# Mutations in a minibinder against a NifU domain protein

The target is a NIF system FeS cluster assembly NifU N-terminal domain-containing protein from Sulfolobaceae. Its site combines a hydrophobic patch, formed by helices and loops, with acidic side chains and exposed backbone.

Target sequence: MGNMVKDECGCVITRKYASDFLIKRVYDKPKGKEIATVRIDESRWFKLFYDGEKITYKSSECPVTIITLEALCEAFEEKKDPKEFLNSIKGFTLNDIAKKVMEQFLGVINEKSGLHS

Starting minibinder, 89 residues: SRRRFFRVIKLGLRIGAYLLRNHPRARRATERMLRRVERIDAEDEGSMSEREIARMLRRRAEELAGFLGPENREEVMRIMLTAIARALR

Folding the sequences together gives this model.
Amino acid sequence: MGNMVKDECGCVITRKYASDFLIKRVYDKPKGKEIATVRIDESRWFKLFYDGEKITYKSSECPVTIITLEALCEAFEEKKDPKEFLNSIKGFTLNDIAKKVMEQFLGVINEKSGLHS
Amino acid sequence: SRRRFFRVIKLGLRIGAYLLRNHPRARRATERMLRRVERIDAEDEGSMSEREIARMLRRRAEELAGFLGPENREEVMRIMLTAIARALR
């Protein structure tokens, strides 16, 4: 697990490691309606599904894409700020691919104004 | 299923190698584990059970961890045990 840290209100939270997001939802059956299909490049793509509460995904098997999506889906479920959440993950760095995934994910959420993390 | 096990464990080792990218010895050892699993999947689908493969991978991860400092040792074991647990789910 990660290191103990405090949030803005002084509440203790556990810092997450990138390994915490290893193979959580990537092969699970997605739930709900497909709300987006995104192609990042020739080999990297993802789809988002929303069931009214949680976002799930399917994606190409790129490690960076998968880890980023797992973290973003968790941030959405936990109602955390996605950028702050990803930046708090030990062992993970927002490279160009991860930034594109995050930007596309957030763009979808903003277009569907009823979806808040 | 056995097909799901191999899909999950191979992806887990690929992600593991990526997460260990700043530890060349650990990354290379993880890539060797992946190649071993790929060979088992391709050559003899029934000779080793999923649990036997998992035990082999755990043993290799422990051996790798034994050559690392305490912090790197913990990271390797966290990654490998998570990948194995997900594959056996």

Initially, binder helix 1 lies across target residues including Leu22, Ile23, Tyr27, Glu61 and Pro63, while helix 4 meets the stretch from Tyr17 to Ile23. All structures and binding outcomes here are computed, not measured. Each design is built from and compared with the reference, the best design up to that point.

## A29G + F67Q + T82I

By the model, A29G + F67Q + T82I is more likely to bind than the starting design. Binder Thr82 only grazes target Ser19 and Leu22, whereas isoleucine rests against them. Positions 29 and 67, in helices 2 and 3, make no lasting target contact before or after. Better nonpolar packing is a plausible cause, though no mutation is isolated. This design becomes the reference.

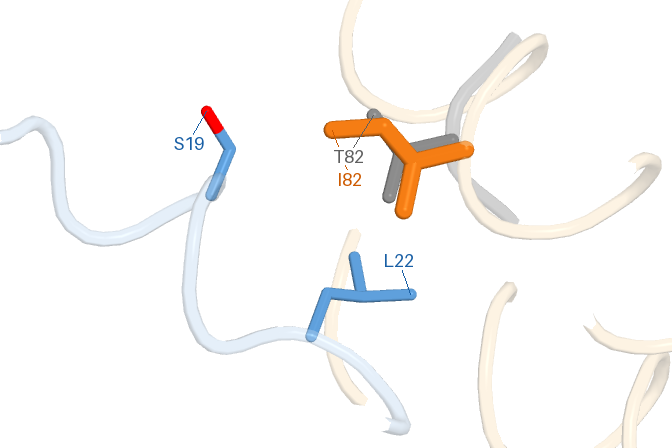
T82I beside target Ser19 and Leu22, with the old side chain gray, the new one orange and target residues blue. In every panel, a dashed line is a polar contact in that particular model; only those that persist from model to model count as bonds in the text.

## N22G

N22G leaves the predicted likelihood of binding about the same. Neither asparagine nor glycine at this binder loop position keeps contact with the target, and the reference stands.

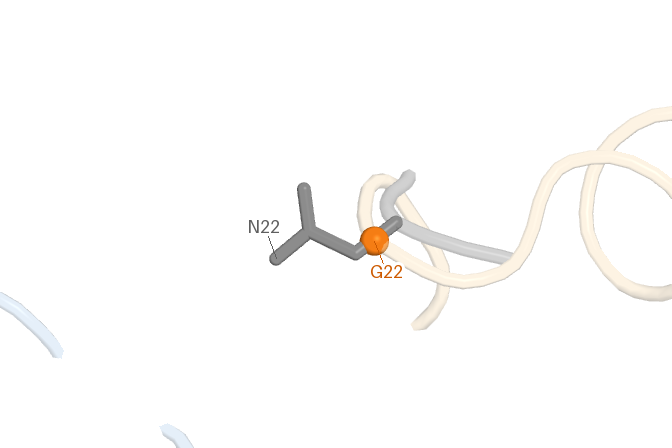
N22G, with no target residue near enough to draw.

## R78V

With R78V, the model finds binding far less likely. Binder Arg78, in helix 4, lies against target Tyr17, and with valine the complex cannot be placed reliably. A short, uncharged side chain may lack the reach and polarity this part of the site favors. Arg78 stays.

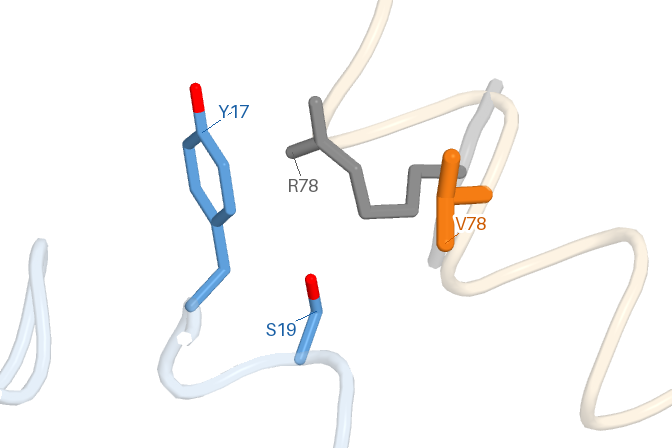
R78V laid onto the earlier design's pose, near target Tyr17 and Ser19.

## V8A + A83L

V8A + A83L is predicted to be more likely to bind and becomes the reference. In helix 1, Ala8 keeps valine's contact with target Tyr27 and adds a backbone hydrogen bond to it. In helix 4, Ala83 only brushes target Leu22, but Leu83 settles against Ile23.

The binder shifts: its Arg14 meets target Pro63, Tyr18 meets Ile67, and Arg21 hydrogen-bonds to the Gly91 backbone. Binder Arg7 loses its packing against Tyr27, and Leu11 leaves Ile23 and Tyr27. Trimming one helix while enlarging the other may seat the pair better.

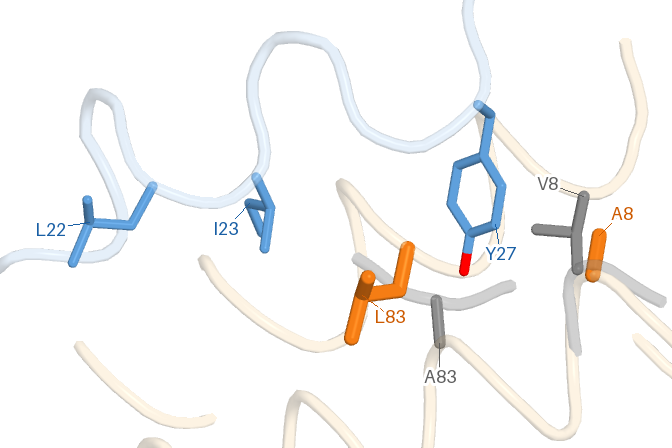
V8A + A83L with target Leu22, Ile23 and Tyr27.

## R7Y + I82Y + R86F

The model rates R7Y + I82Y + R86F far less likely to bind. Binder Tyr7 replaces a salt bridge to target Glu61 with packing against Tyr27 and Glu61, and position 82 moves from target Ile23 to Leu22. Phe86, in helix 4, touches Ile23 and Tyr27 but cannot supply arginine's hydrogen bond to the target Lys24 backbone. The binder shifts and loses its bond to Gly91. Added bulk and lost polar contacts may both contribute, and none of the mutations is kept.

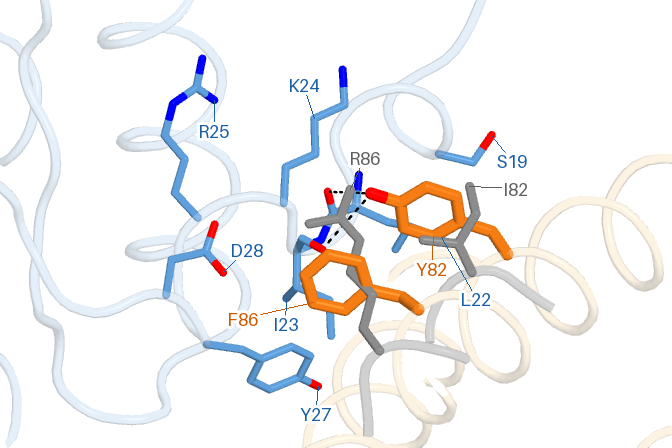
R86F and I82Y among target residues including Leu22, Ile23, Lys24 and Tyr27.

## G12A + I82A

G12A + I82A makes binding less likely in the model and is dropped. Binder Gly12, in helix 1, has a backbone hydrogen bond to target Tyr27, which Ala12 merely skims. Ala82 gives up isoleucine's packing against target Ile23 for faint contact with it and Ser19. Either loss could account for the result.

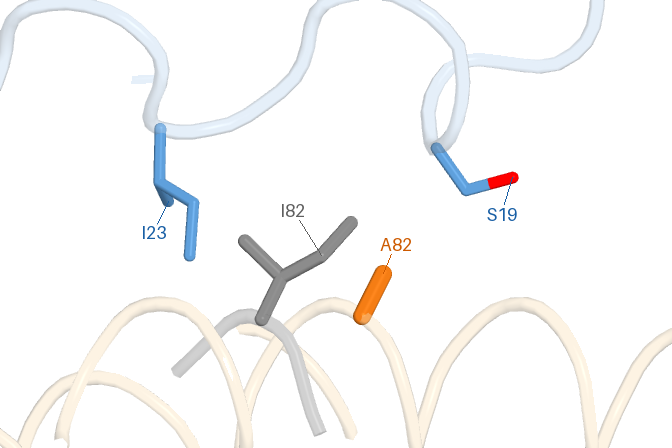
I82A beside target Ser19 and Ile23.

## R14Q

The R14Q design is less likely to bind, by the model. Binder Arg14, in helix 1, hydrogen-bonds to the target Glu61 backbone and leans on Pro63, while glutamine hardly reaches either. Polarity without arginine's length or charge appears insufficient, so the reference is unchanged.

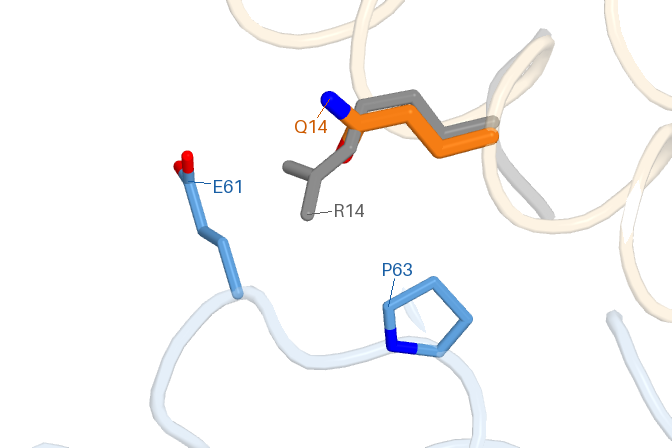
R14Q facing target Glu61 and Pro63.

## I15V + R78K + R86E

Binding is predicted to be far less likely with I15V + R78K + R86E, which is set aside. Binder Val15, in helix 1, keeps target Pro63 and Ile67 but exchanges Ile66 for Leu22. Lys78 preserves the salt bridge to target Asp20 and adds a hydrogen bond to Ser19. Glu86 touches Ile23 but loses the bond to the Lys24 backbone, and the shifted binder also loses the contact between its Ile82 and Ile23. Glutamate cannot donate a hydrogen bond to a backbone carbonyl, making it a plausible but unproven cause.

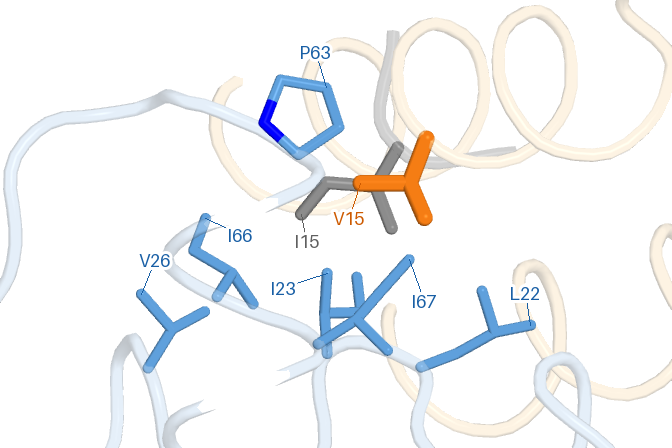
I15V amid target residues including Leu22, Pro63, Ile66 and Ile67.

## R14A

R14A is modelled as less likely to bind. Alanine loses the hydrogen bond to the target Glu61 backbone and retains only slight contact with Pro63. Together with R14Q, this suggests that arginine's reach matters, and binder Arg14 remains.

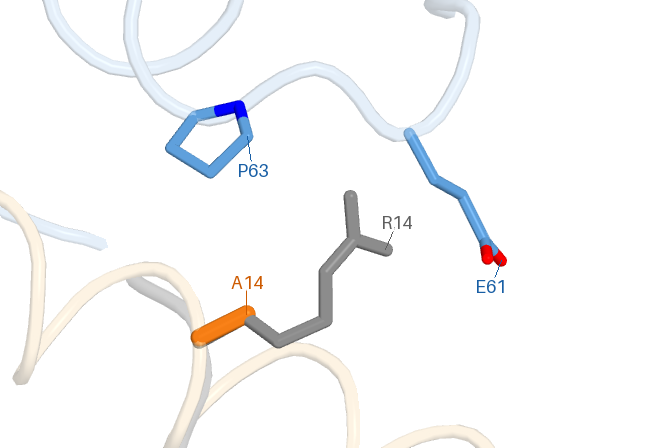
R14A opposite target Glu61 and Pro63.

## R21Q

R21Q yields a design that the model finds more likely to bind, and it becomes the reference. Binder Arg21, in a loop, hydrogen-bonds to the target Gly91 backbone, whereas Gln21 has no persistent target contact. As the binder repositions, its Tyr18 leaves Pro63 and gains a hydrogen bond to the target Thr93 backbone. The benefit therefore seems indirect.

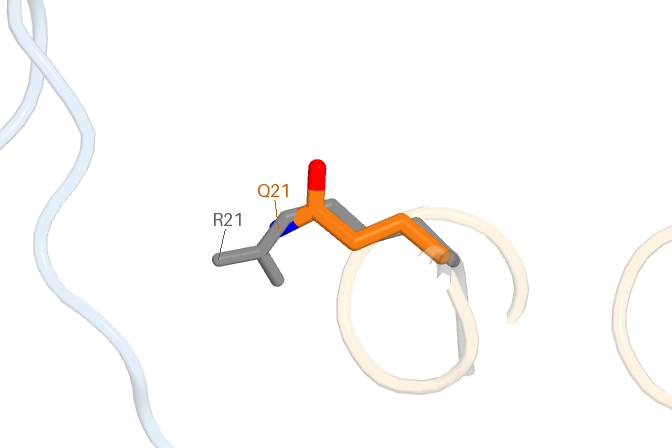
R21Q with the old binder laid onto the new pose and no target residue close enough to show.

## R7M

By the model, R7M lowers the likelihood of binding. In the current reference, binder Arg7 lies against target Tyr27 and makes a backbone hydrogen bond to it, but Met7 only grazes Glu61. The bond from binder Tyr18 to Thr93 also disappears. A new contact between binder Glu75 and target Tyr17 apparently does not compensate, and Arg7 is retained.

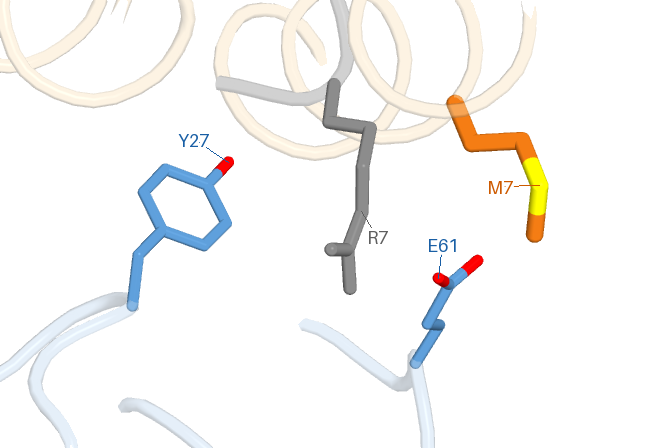
R7M near target Tyr27 and Glu61.

## I15F + I82N

I15F + I82N is far less likely to bind, according to the model, and is discarded. In the reference, binder Ile15 nestles among target Leu22, Pro63 and Ile67, and Ile82 rests on Ser19. The mutated binder has no dependable placement, so crowding by phenylalanine and lost nonpolar packing with asparagine are only possibilities.

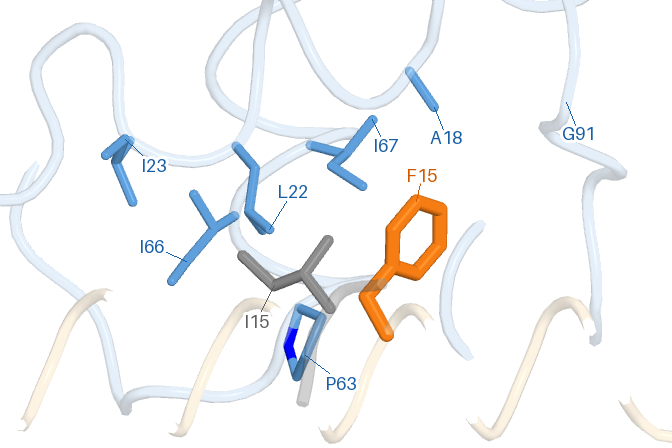
I15F with target residues including Leu22, Pro63 and Ile67.

## A8D + I82S

For A8D + I82S, predicted binding is far less likely. Binder Asp8 stays against target Tyr27 and adds a backbone hydrogen bond, while Ser82 scarcely reaches Ser19 or Ile23. Lost packing at position 82, or the cost of partly burying a charge at position 8, may outweigh that gain. Neither mutation is carried forward.

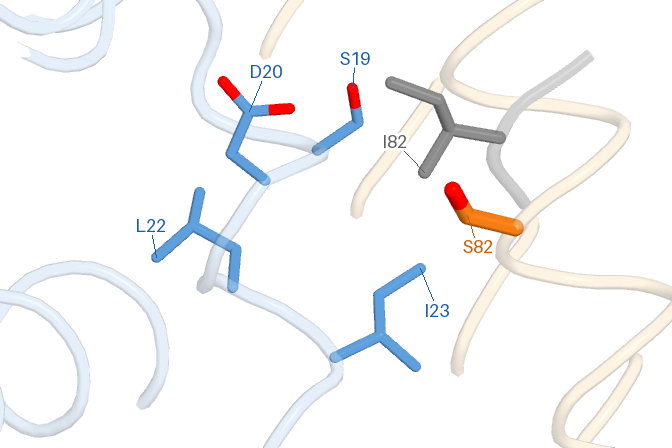
I82S beside target Ser19, Asp20, Leu22 and Ile23.

## R7H + I15V

The model finds R7H + I15V about as likely to bind as the reference, which stays in place. Binder His7 touches and hydrogen-bonds to target Tyr27 and Glu61, and Val15 keeps isoleucine's partners, Leu22, Pro63 and Ile67. Valine's tolerance here hints that the earlier drop with I15V + R78K + R86E arises from the other mutations, although the background differs.

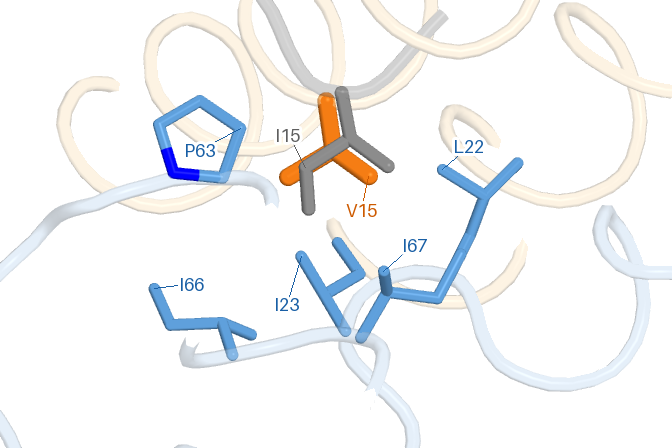
I15V against target Leu22, Ile23, Pro63, Ile66 and Ile67.

## I15F + Y18L + R86N

With I15F + Y18L + R86N, the binder is far less likely to bind in the model, and the reference holds. No reliable arrangement emerges. Besides enlarging position 15, the design replaces binder Tyr18, which contacts target Val64, Ile67 and Asn95 and bonds to Thr93. It also replaces Arg86, which now bonds to the target backbone at Asp20 and Leu22. These effects cannot be separated.

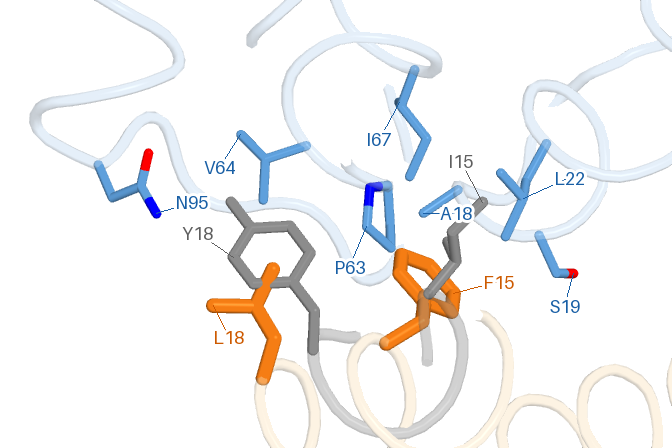
I15F and Y18L near target residues including Leu22, Pro63, Val64, Ile67 and Asn95.

## L19F + I79V

L19F + I79V is computed to be far less likely to bind and is not kept. In helix 1, Phe19 retains target Ala18 but trades Ile67 for Leu22. In helix 4, Val79 meets Ser19 instead of Leu22. Binder Tyr18 loses its bond to Thr93, though these modest changes do not fully explain so large a drop.

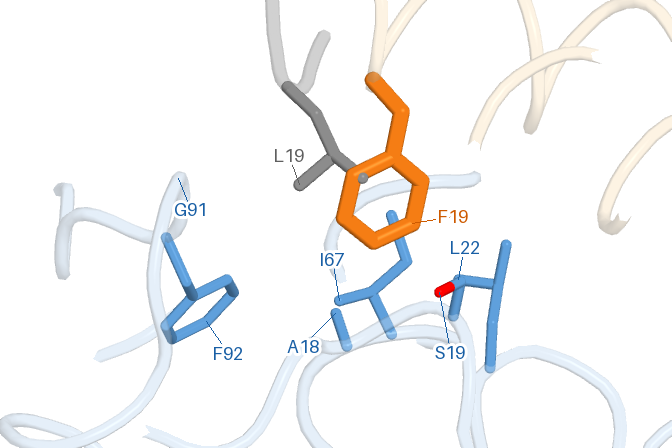
L19F among target residues including Ala18, Leu22 and Ile67.

## L11Y + R78F

The prediction for L11Y + R78F is that binding is far less likely, so the reference remains. Binder Leu11 fits against target Ile23, Val26 and Ile66, and Arg78 lies along Tyr17 and Ser19. With the aromatic replacements, the binder's position becomes uncertain. Tyrosine may crowd the nonpolar patch, but R78V suggests that losing arginine could be enough.

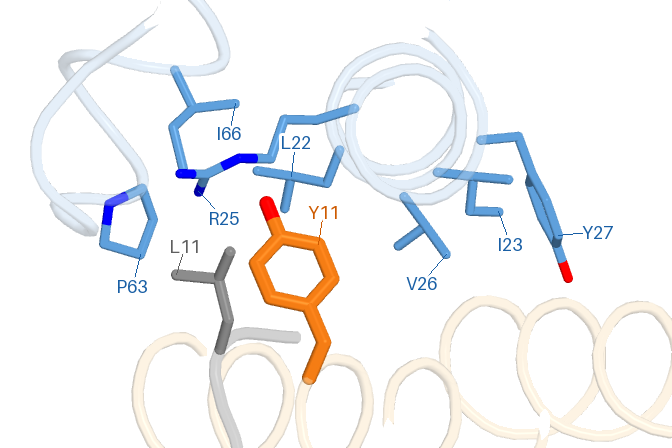
L11Y with target residues including Ile23, Val26 and Ile66.

## Overall best: V8A + R21Q + A29G + F67Q + T82I + A83L

The reference established by R21Q is the best design. It has a confidently predicted interface and, by the model, is far more likely to bind than the starting design.

Final sequence: SRRRFFRAIKLGLRIGAYLLQNHPRARRGTERMLRRVERIDAEDEGSMSEREIARMLRRRAEELAGQLGPENREEVMRIMLILIARALR

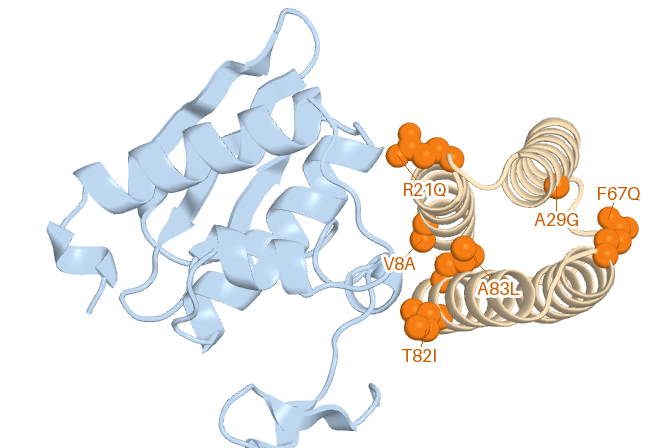
The whole final complex, with the target pale blue, the binder pale orange and side chains that differ from the start as orange spheres.

## What the target favors

The predictions favor aliphatic side chains at binder positions 11, 15 and 19, covering the target patch around Leu22, Ile23, Pro63 and Ile67. On helix 4 they favor Ile79 and Ile82, with Leu83 accompanied by a small Ala8 on helix 1.

Around this core, they favor side chains that both pack and offer hydrogen bonds: arginine or possibly histidine at binder position 7 by target Tyr27, Arg14 near Glu61 and Pro63, and Tyr18 reaching Thr93. Binder Arg78 covers target Tyr17 and Ser19, while Arg86 and Arg89 engage the backbone between Asp20 and Lys24. A direct bond from binder position 21 is dispensable.

Single mutations argue against shortening Arg14, or placing methionine at position 7 or valine at 78. Combined mutations argue, less specifically, against aromatic rings at 11, 15 or 19, small, polar or aromatic residues at 82, and replacing Arg86.